# Mutations in a nanobody designed against symmetrical bis(5'-nucleosyl)-tetraphosphatase

The starting design was a nanobody (VHH) that sat against a largely helical patch of symmetrical bis(5'-nucleosyl)-tetraphosphatase from Alphaproteobacteria. All structures, and all verdicts on whether a mutation strengthened, weakened or maintained binding, were computed rather than measured.

Target sequence: MSRTYAIADLHGRYDLLCAALDAIKRHGGGKIVTLGDYVDRGAESAAIVHLLRLMQQKDPDQVVCLAGNHEDMMVRAGKDWESFWRWVMNGGRETLASYGINHIDDVPAEDRAWLAALPTLHQDAHRIYVHAGLRPDKPIEPERRKDRLWIRDAFLELEHDFGKHVVHGHTPVQDGPDRRRFRTNLDTRAWRSGRLVIGVFDDGIAGGPVDLIEVVGTTALELGLGSEPAA

Starting binder sequence: QWQLVESGGGLVQAGGSLRLSCTASGFTISSVFTGWYRQTAGNEREWVAFIKENGSASYADSVKGRFTISRDNAKNTVYLQMNSLKPEDTAVYYCAAFNIALLKQSWGQGTPVTVSS

Structure prediction before any mutation:
């Protein structure tokens, strides 16, 4: 049975990524789709970027990495001061610390190029995978990039049938995943809670996950991490 | 209290050179990340160059090879040497200092540079 495993918002939790990859292997393995927000807040963003880039480049048909709004902020941080400081204020200082640097221009060129090239959408026969969501009543193609990275209530509050089940993160539901008729939100605020849930999807069956894998690590309070930034 | 005072701006012909200075008070320039930004009317402030606590420098593509940032720790001063100036370099130049870990920043009042064609 062909399976796809979806992983949402990691925010620097390399320990949770490693635990998730081990659990996926024990479950049987298959295609992996990461839904974005690899960087910022938690301590090990550089390690996540490095690992995901190598995995995706080695097996691009089996590893798909999407951009989240935090990758978009990070890439934009090289444009001007306002973009740089906005990113820093939203968890970017922890990403800079994970690289041992003070400015986005000092991120290794291959990591910067990889981050800038991340797609914002992935589809298979039965699912749409996206970081934030989709705007109801708008065409998916040509796509609205900002919506795929940032949308919240306009997507979350309307039960809209996009033709395929939507798998997303971005807006945390700590007691999640939040499983709805037309969407599944896998964001359990893992960087703070230490609880990461992987959605297991059967490539031959429409709809939501056929199974869930839970991995648990140390909470943000136990790690001594600060308050969650607004973004 | 962090303060930054720029000097050295003025009118110069295309192809010419200027050296901007930025003197800090209230903090030690080598303990922070400092840089130069520039702004034309109606636009956002564009970064130009940075110098890190350890002394290493980075530059915007538009100024690489023409501008050099440097620091004199004894004078608590950061410099921007601007060579081969172009009319597009005309702007108000601002010095900024910040500590990313503390989320603290300070800006100078700016020094105008006009490059005539």
């Amino acid at each position: 049975m062909s399976r796809t495993y979806a992983i949402a918002d990691l925010h620097g939790r390399y320990d949770l990524l490693c635990a998730a990859l081990d659990a996926i292997k024990r479950h049987g393995g298959g295609k992996i789709v990461t839904l974005g927000d690899y960087v910022d807040r938690g301590a090990e963003s550089a390690a996540i970027v490095h690992l995901l880039r190598l995995m995706q480049q080695k097996d691009p048909d089996q590893v798909v990495c999407l951009a989240g709004n935090h990758e978009d902020m990070m890439v934009r941080a090289g444009k001007d001061w306002e973009s740089f400081w906005r990113w820093v204020m939203n968890g970017g200082r922890e990403t800079l610390a994970s690289y041992g640097i003070n400015h986005i221009d000092d991120v290794p060129a291959e990591d910067r190029a990889w981050l800038a090239a991340l797609p914002t959408l992935h589809q298979d026969a039965h699912r749409i995978y996206v970081h934030a969501g989709l705007r109801p009543d708008k065409p998916i193609e040509p796509e609205r990039r900002k919506d795929r990275l940032w949308i919240r209530d306009a997507f979350l509050e309307l039960e809209h049938d996009f033709g395929k089940h939507v798998v997303h993160g971005h807006t945390p539901v700590q007691d999640g995943p939040d499983r709805r008729r037309f969407r599944t939100n896998l964001d359990t605020r893992a960087w703070r809670s230490g609880r990461l849930v992987i959605g297991v999807f059967d490539d031959g069956i429409a709809g939501g996950p056929v199974d869930l894998i839970e991995v648990v690590g140390t909470t943000a309070l136990e790690l001594g991490l600060g308050s969650e930034p607004a973004a | 209290q962090w303060q930054l005072v720029e000097s050295g701006g003025g009118l110069v012909q295309a192809g010419g050179s200027l050296r901007l200075s930025c003197t800090a008070s209230g903090f030690t320039i080598s303990s922070v990340f400092t840089g130069w930004y520039r702004q034309t009317a109606g636009n956002e402030r564009e970064w130009v160059a940075f110098i890190k606590e350890n002394g290493s420098a980075s530059y915007a593509d538009s100024v690489k090879g023409r501008f050099t940032i440097s620091r004199d720790n004894a004078k608590n001063t950061v410099y921007l040497q601007m060579n081969s100036l172009k009319p597009e370099d005309t702007a108000v130049y601002y010095c900024a200092a910040f500590n990313i870990a503390l989320l603290k920043q300070s800006w100078g009042q700016g020094t105008p540079v006009t490059v005539s064609s």

Residues were numbered sequentially along each chain, without an antibody scheme. Binder Tyr37, Phe98, Gln105 and Trp107 gathered around target Trp81, while CDR3 residues Ile100, Ala101 and Leu103 met target Arg93. CDR1 and CDR2 faced the target loop bearing Asn102 and His103. Each mutant was made from the incumbent, the best binder up to that point.

## 1. Binder positions 100 and 103

Carrying threonine in place of Ile100 and isoleucine in place of Leu103, the modelled complex appeared far less stable than the incumbent. Binder Ile100 had rested against target Phe84, Arg93, Leu96 and Asn102, and binder Leu103 against target Met89 and Arg93. The mutant could not be placed reliably. Added polarity or altered branching may have disturbed this packing.

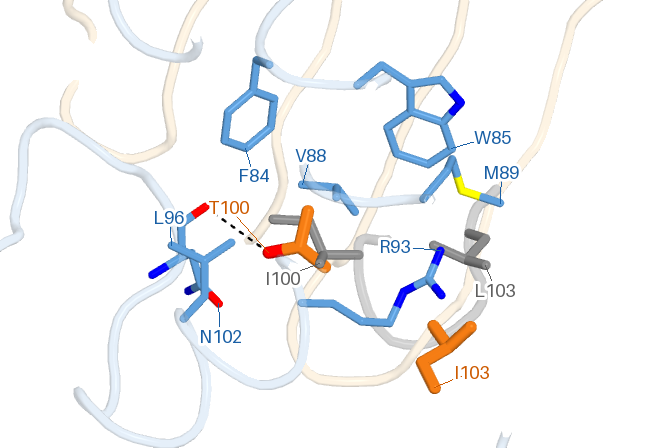
Threonine in place of Ile100 and isoleucine in place of Leu103 near target Phe84, Met89 and Arg93, with old side chains gray, new ones orange and target residues blue. The close-ups each come from a single predicted structure, whose polar contacts are dashed; a bond that most other predictions lack is treated as absent in the text.

## 2. Binder positions 33 and 100

Scoring asparagine in place of Phe33 and tyrosine in place of Ile100 suggested poorer predicted binding. Binder Phe33 had lain against target Asn102 and His103. No dependable pose emerged, so either the missing ring at 33 or the extra bulk at 100 could have been responsible.

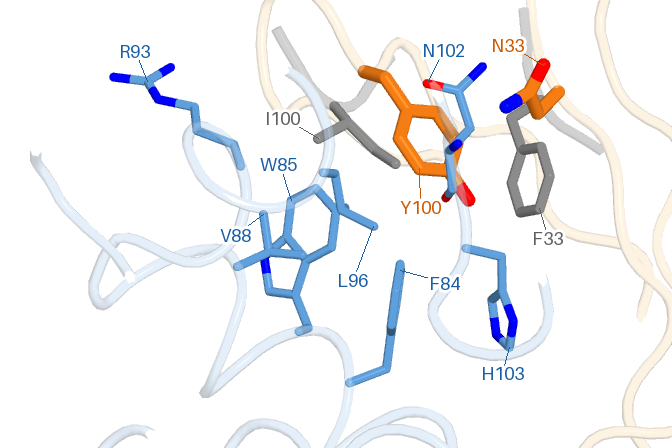
Asparagine in place of Phe33 and tyrosine in place of Ile100, overlaid on the earlier pose near target Phe84, Asn102 and His103.

## 3. Binder positions 57 and 104

With threonine in place of Ala57 and tyrosine in place of Lys104, the binder was predicted to underperform the incumbent. Binder Ala57 had made no lasting contact, and binder Lys104 had only grazed target Trp85. The mutant's placement was uncertain, and the contacts did not explain the loss.

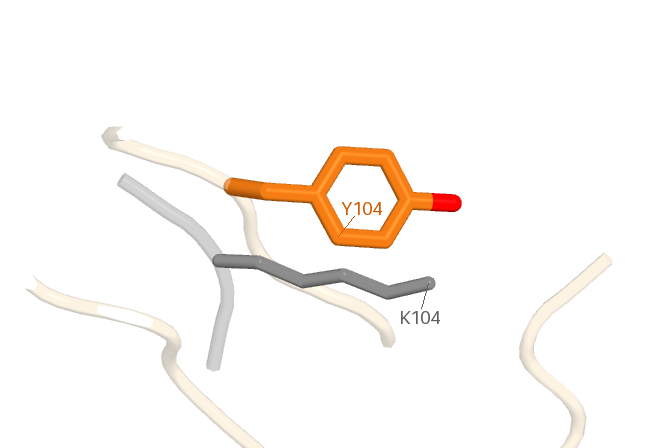
Tyrosine in place of Lys104, with no target residue near enough to draw.

## 4. Binder position 98

Carrying methionine in place of Phe98, the modelled complex appeared less stable than the incumbent. The original ring had touched target Trp81 and Trp85, and the mutant lacked a well-defined pose. In this background, a flexible chain may have supported those tryptophans less well.

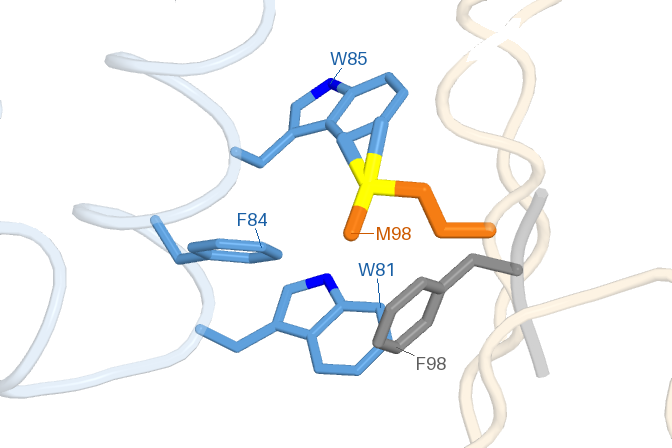
Methionine in place of Phe98 beside target Trp81, Phe84 and Trp85.

## 5. Binder positions 100 and 103

Scoring alanine in place of Ile100 and phenylalanine in place of Leu103 suggested much poorer predicted binding. No trustworthy arrangement was found. Alanine removed most of a side chain that had reached target Phe84, while phenylalanine added bulk where leucine had met target Met89. A cavity, crowding or both were plausible causes.

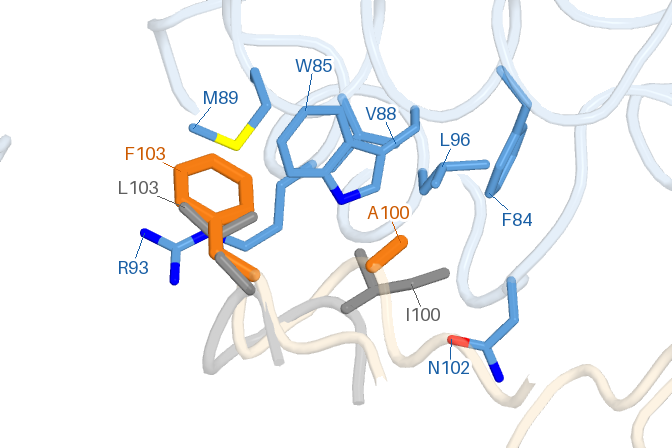
Alanine in place of Ile100 and phenylalanine in place of Leu103 near target Phe84, Met89 and Arg93.

## 6. Binder positions 101 and 105

With isoleucine in place of Ala101 and tyrosine in place of Gln105, the binder was predicted to fall far behind the incumbent. The backbone of binder Ala101 had hydrogen-bonded to target Arg93, and binder Gln105 had leaned on target Trp81. Either larger side chain might have displaced CDR3, but the pose was too uncertain to tell.

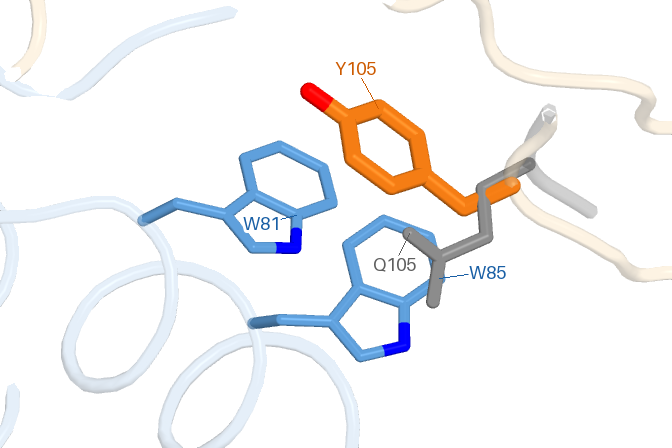
Tyrosine in place of Gln105, overlaid on the earlier pose beside target Trp81 and Trp85.

## 7. Binder position 98

Carrying isoleucine in place of Phe98, the complex was computed to be less stable than the incumbent. Its geometry remained unresolved. Hydrophobicity alone apparently could not replace the ring's fit against target Trp81 and Trp85 in the starting design.

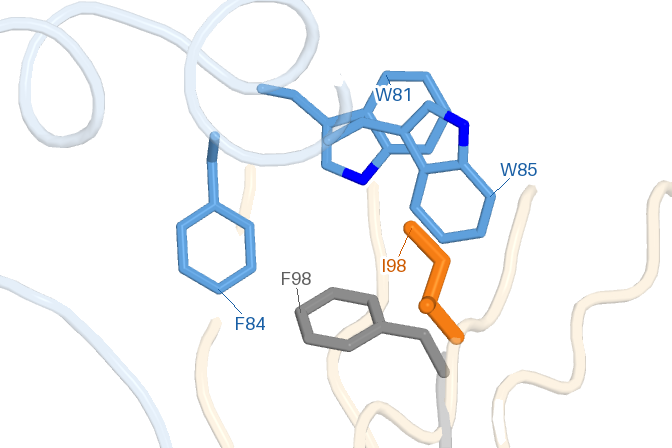
Isoleucine in place of Phe98 beside target Trp81, Phe84 and Trp85.

## 8. Binder position 103

Scoring tryptophan in place of Leu103 suggested far weaker predicted binding. Leucine had fitted against target Met89 and Arg93, whereas the mutant found no convincing pose. The rigid indole was probably too large for that site.

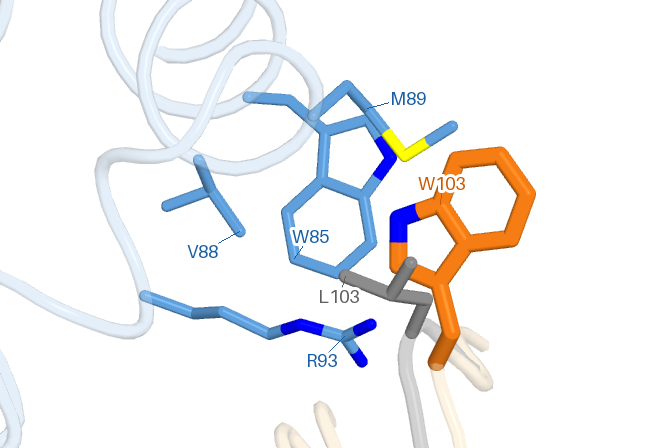
Tryptophan in place of Leu103, overlaid on the earlier pose near target Val88, Met89 and Arg93.

## 9. Binder positions 29, 53, 98 and 105

With valine in place of Ile29, isoleucine in place of Glu53 and arginine in place of both Phe98 and Gln105, the binder was predicted to underperform the incumbent greatly. Binder Ile29 had made no persistent contact, but binder Glu53 had hydrogen-bonded to target Asn102. The mutant could not be positioned with confidence. Losing that bond, or bringing two positive charges together by target Trp81, may have contributed.

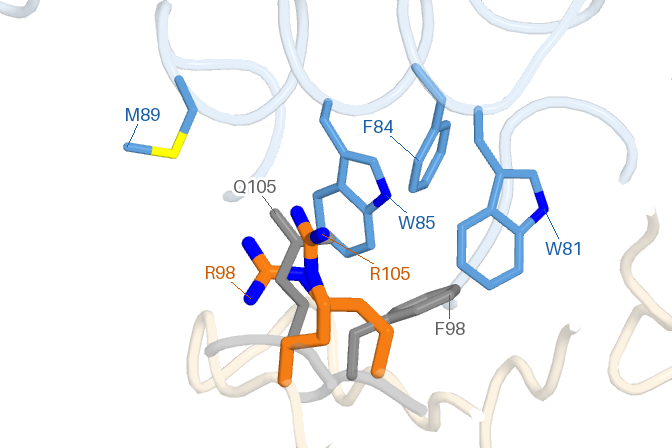
Arginine in place of both Phe98 and Gln105 near target Trp81, Phe84 and Trp85.

## 10. Binder positions 33 and 103

Carrying tyrosine in place of Phe33 and threonine in place of Leu103, the modelled complex appeared less stable than the incumbent. The new contacts could not be established. Threonine offered less nonpolar surface for target Met89, though the added hydroxyl near target Asn102 and His103 could also have mattered. The starting design remained the incumbent.

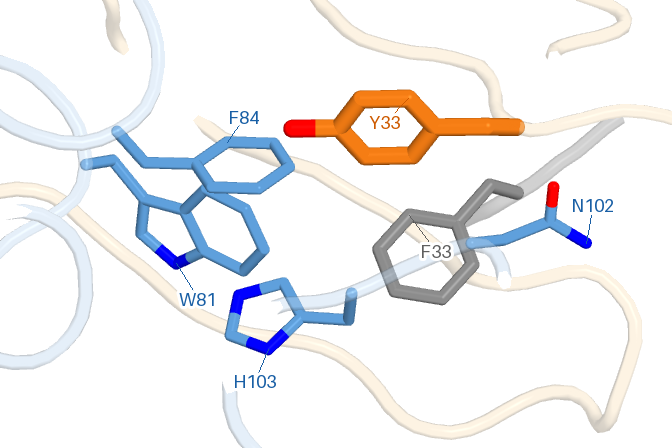
Tyrosine in place of Phe33 near target Phe84, Asn102 and His103.

## 11. Binder position 58

Scoring lysine in place of Ser58 suggested much better predicted binding, and this mutant became the incumbent. The short CDR2 serine had only brushed target Asp106. Lysine formed a salt bridge with target Asp105 and a hydrogen bond to the backbone of target Gly78, so its reach and charge probably suited this acidic region.

Elsewhere, binder Phe33 and Phe50 gained contact with target Trp81, and binder Glu44 no longer lay near the like charge of target Asp80. Binder Ile100 exchanged target Leu96 and Asn102 for target Trp85.

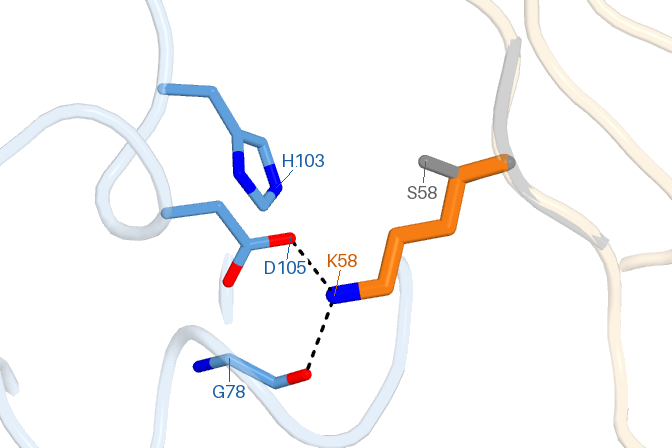
Lysine in place of Ser58 near target Gly78, His103 and Asp105, with the old binder overlaid on the new pose.

## 12. Binder positions 50 and 58

With tryptophan in place of Phe50 and arginine in place of Lys58, the binder was predicted to underperform the incumbent, and neither mutation was kept. Arginine retained the salt bridge to target Asp105 but lost the bond to target Gly78. The larger ring at 50 still touched target His103 but traded target Trp81 for Phe84.

Binder Phe33 and Trp47 also left target Trp81. New hydrogen bonds from the backbone of binder Arg45 to target Trp81 and Glu82 apparently did not compensate.

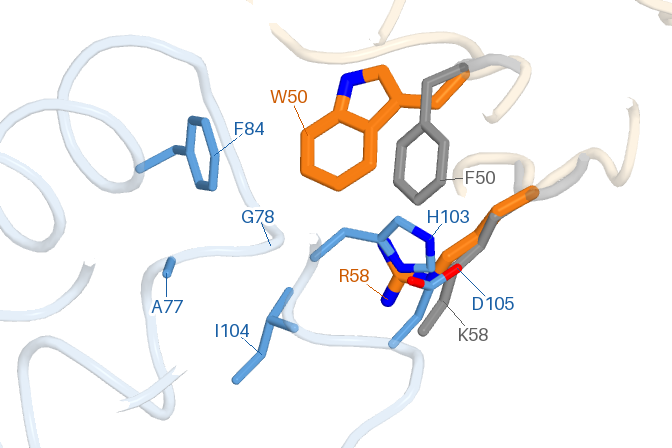
Tryptophan in place of Phe50 and arginine in place of Lys58 near target Gly78, Phe84, His103 and Asp105, with the old binder overlaid on the new pose.

## 13. Binder positions 52 and 98

Carrying arginine in place of Lys52 and glutamine in place of Phe98, the modelled complex appeared more stable than the incumbent, and both mutations were retained. Arginine preserved the CDR2 salt bridge to target Asp106 while hydrogen-bonding to target Asn102 and lying against target His103, as its broad guanidinium group allowed. Glutamine stayed against target Trp81 and Trp85 and added a hydrogen bond to the former.

Nearby contacts shifted too: binder Ala96 met target Trp81 as binder Phe33 left it. The gain could not be assigned to either mutation alone.

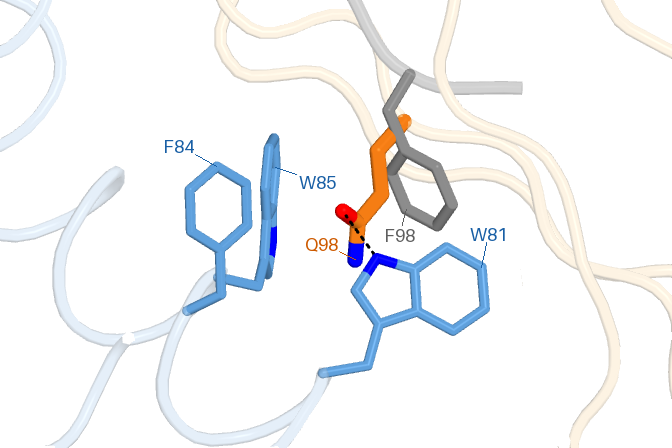
Glutamine in place of Phe98 beside target Trp81, Phe84 and Trp85.

## 14. Binder position 100

Scoring tyrosine in place of Ile100 suggested much poorer predicted binding, so isoleucine stayed. It had nestled against target Phe84, Arg93 and Asn102, and the mutant had no reliable pose. Together with the earlier paired mutations, this hinted at a site suited to a medium-sized aliphatic side chain.

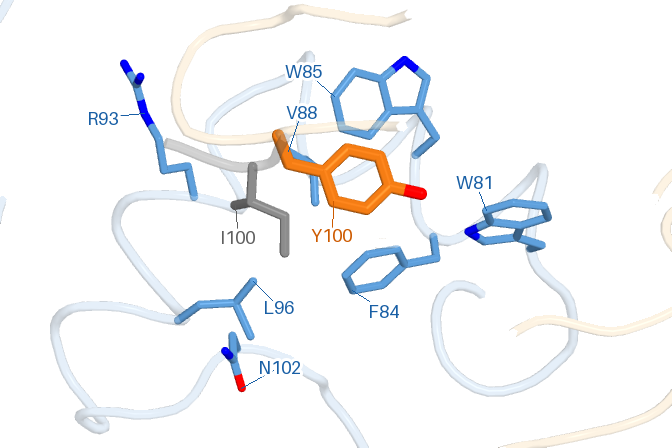
Tyrosine in place of Ile100, overlaid on the earlier pose near target Phe84, Arg93 and Asn102.

## 15. Binder positions 28, 33, 34 and 98

With proline in place of Thr28, histidine in place of Phe33, methionine in place of Thr34 and methionine in place of Gln98, the binder was predicted to outperform the incumbent and replaced it. Histidine kept the ring contacts with target Phe84, Asn102 and His103 and added a hydrogen bond to that asparagine's backbone. Before and after, binder position 28 made no stable contact and position 34 only skimmed target Trp81.

Binder Met98 gave up glutamine's hydrogen bond but touched target Phe84 as well as Trp81 and Trp85. Binder Tyr37 and Gln105 now hydrogen-bonded to target Trp81. Since methionine at 98 had fared worse than phenylalanine in the starting design, either its value depended on its surroundings or the accompanying mutations supplied the gain.

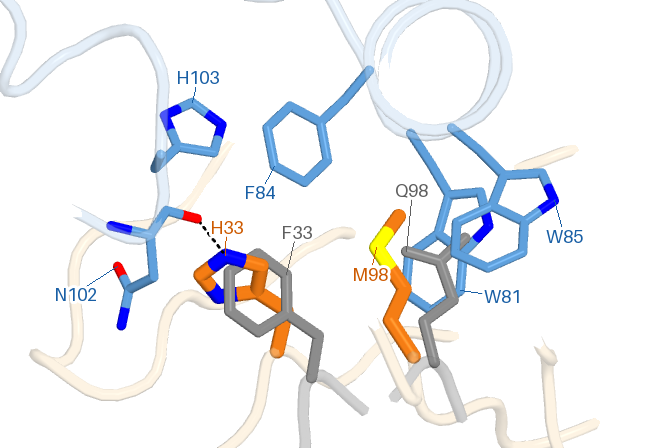
Histidine in place of Phe33 and methionine in place of Gln98 near target Trp81, Phe84, Trp85, Asn102 and His103.

## Final design and the target's preferences

Mutant 15 was the best overall and was predicted to bind far better than the starting design. It carried Pro28, His33, Met34, Arg52, Lys58 and Met98.

Final binder sequence: QWQLVESGGGLVQAGGSLRLSCTASGFPISSVHMGWYRQTAGNEREWVAFIRENGSAKYADSVKGRFTISRDNAKNTVYLQMNSLKPEDTAVYYCAAMNIALLKQSWGQGTPVTVSS

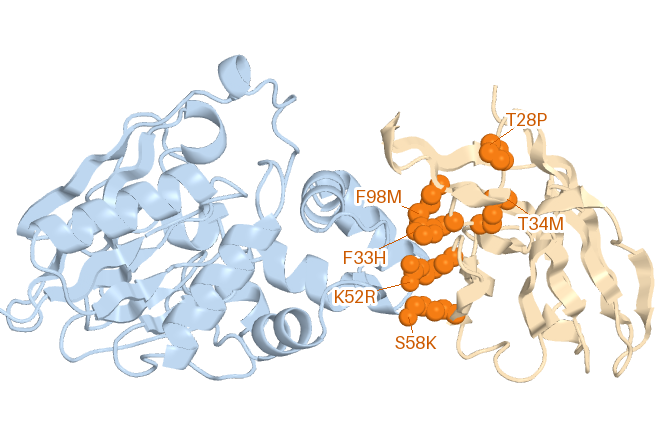
The final complex, with the target pale blue, the binder pale orange and side chains differing from the start as orange spheres.

The predictions favored positive CDR2 side chains facing target Asp105 and Asp106. Lysine at binder position 58 was the only mutation shown to help on its own, while arginine at 52 arrived with another change. The target's Asn102 and His103 loop was served by rings and hydrogen-bonding groups from binder His33, Phe50, Arg52 and Glu53.

The favored interface enclosed target Trp81 with binder Tyr37, Trp47, Phe50, Ala96, Met98 and Gln105. No side chain was established as best at binder position 98, where glutamine and methionine advanced only alongside other mutations.

Toward target Phe84, Met89 and Arg93, the predictions favored keeping the binder's aliphatic Ile100 and Leu103 and the backbone hydrogen bond from its Ala101. Mutants with smaller or polar residues at 100 or 103 also lost ground, though always with a second mutation present. The clearest choices to avoid were bulky aromatics at these binder positions: tyrosine at 100 and tryptophan at 103 each sharply lowered predicted binding.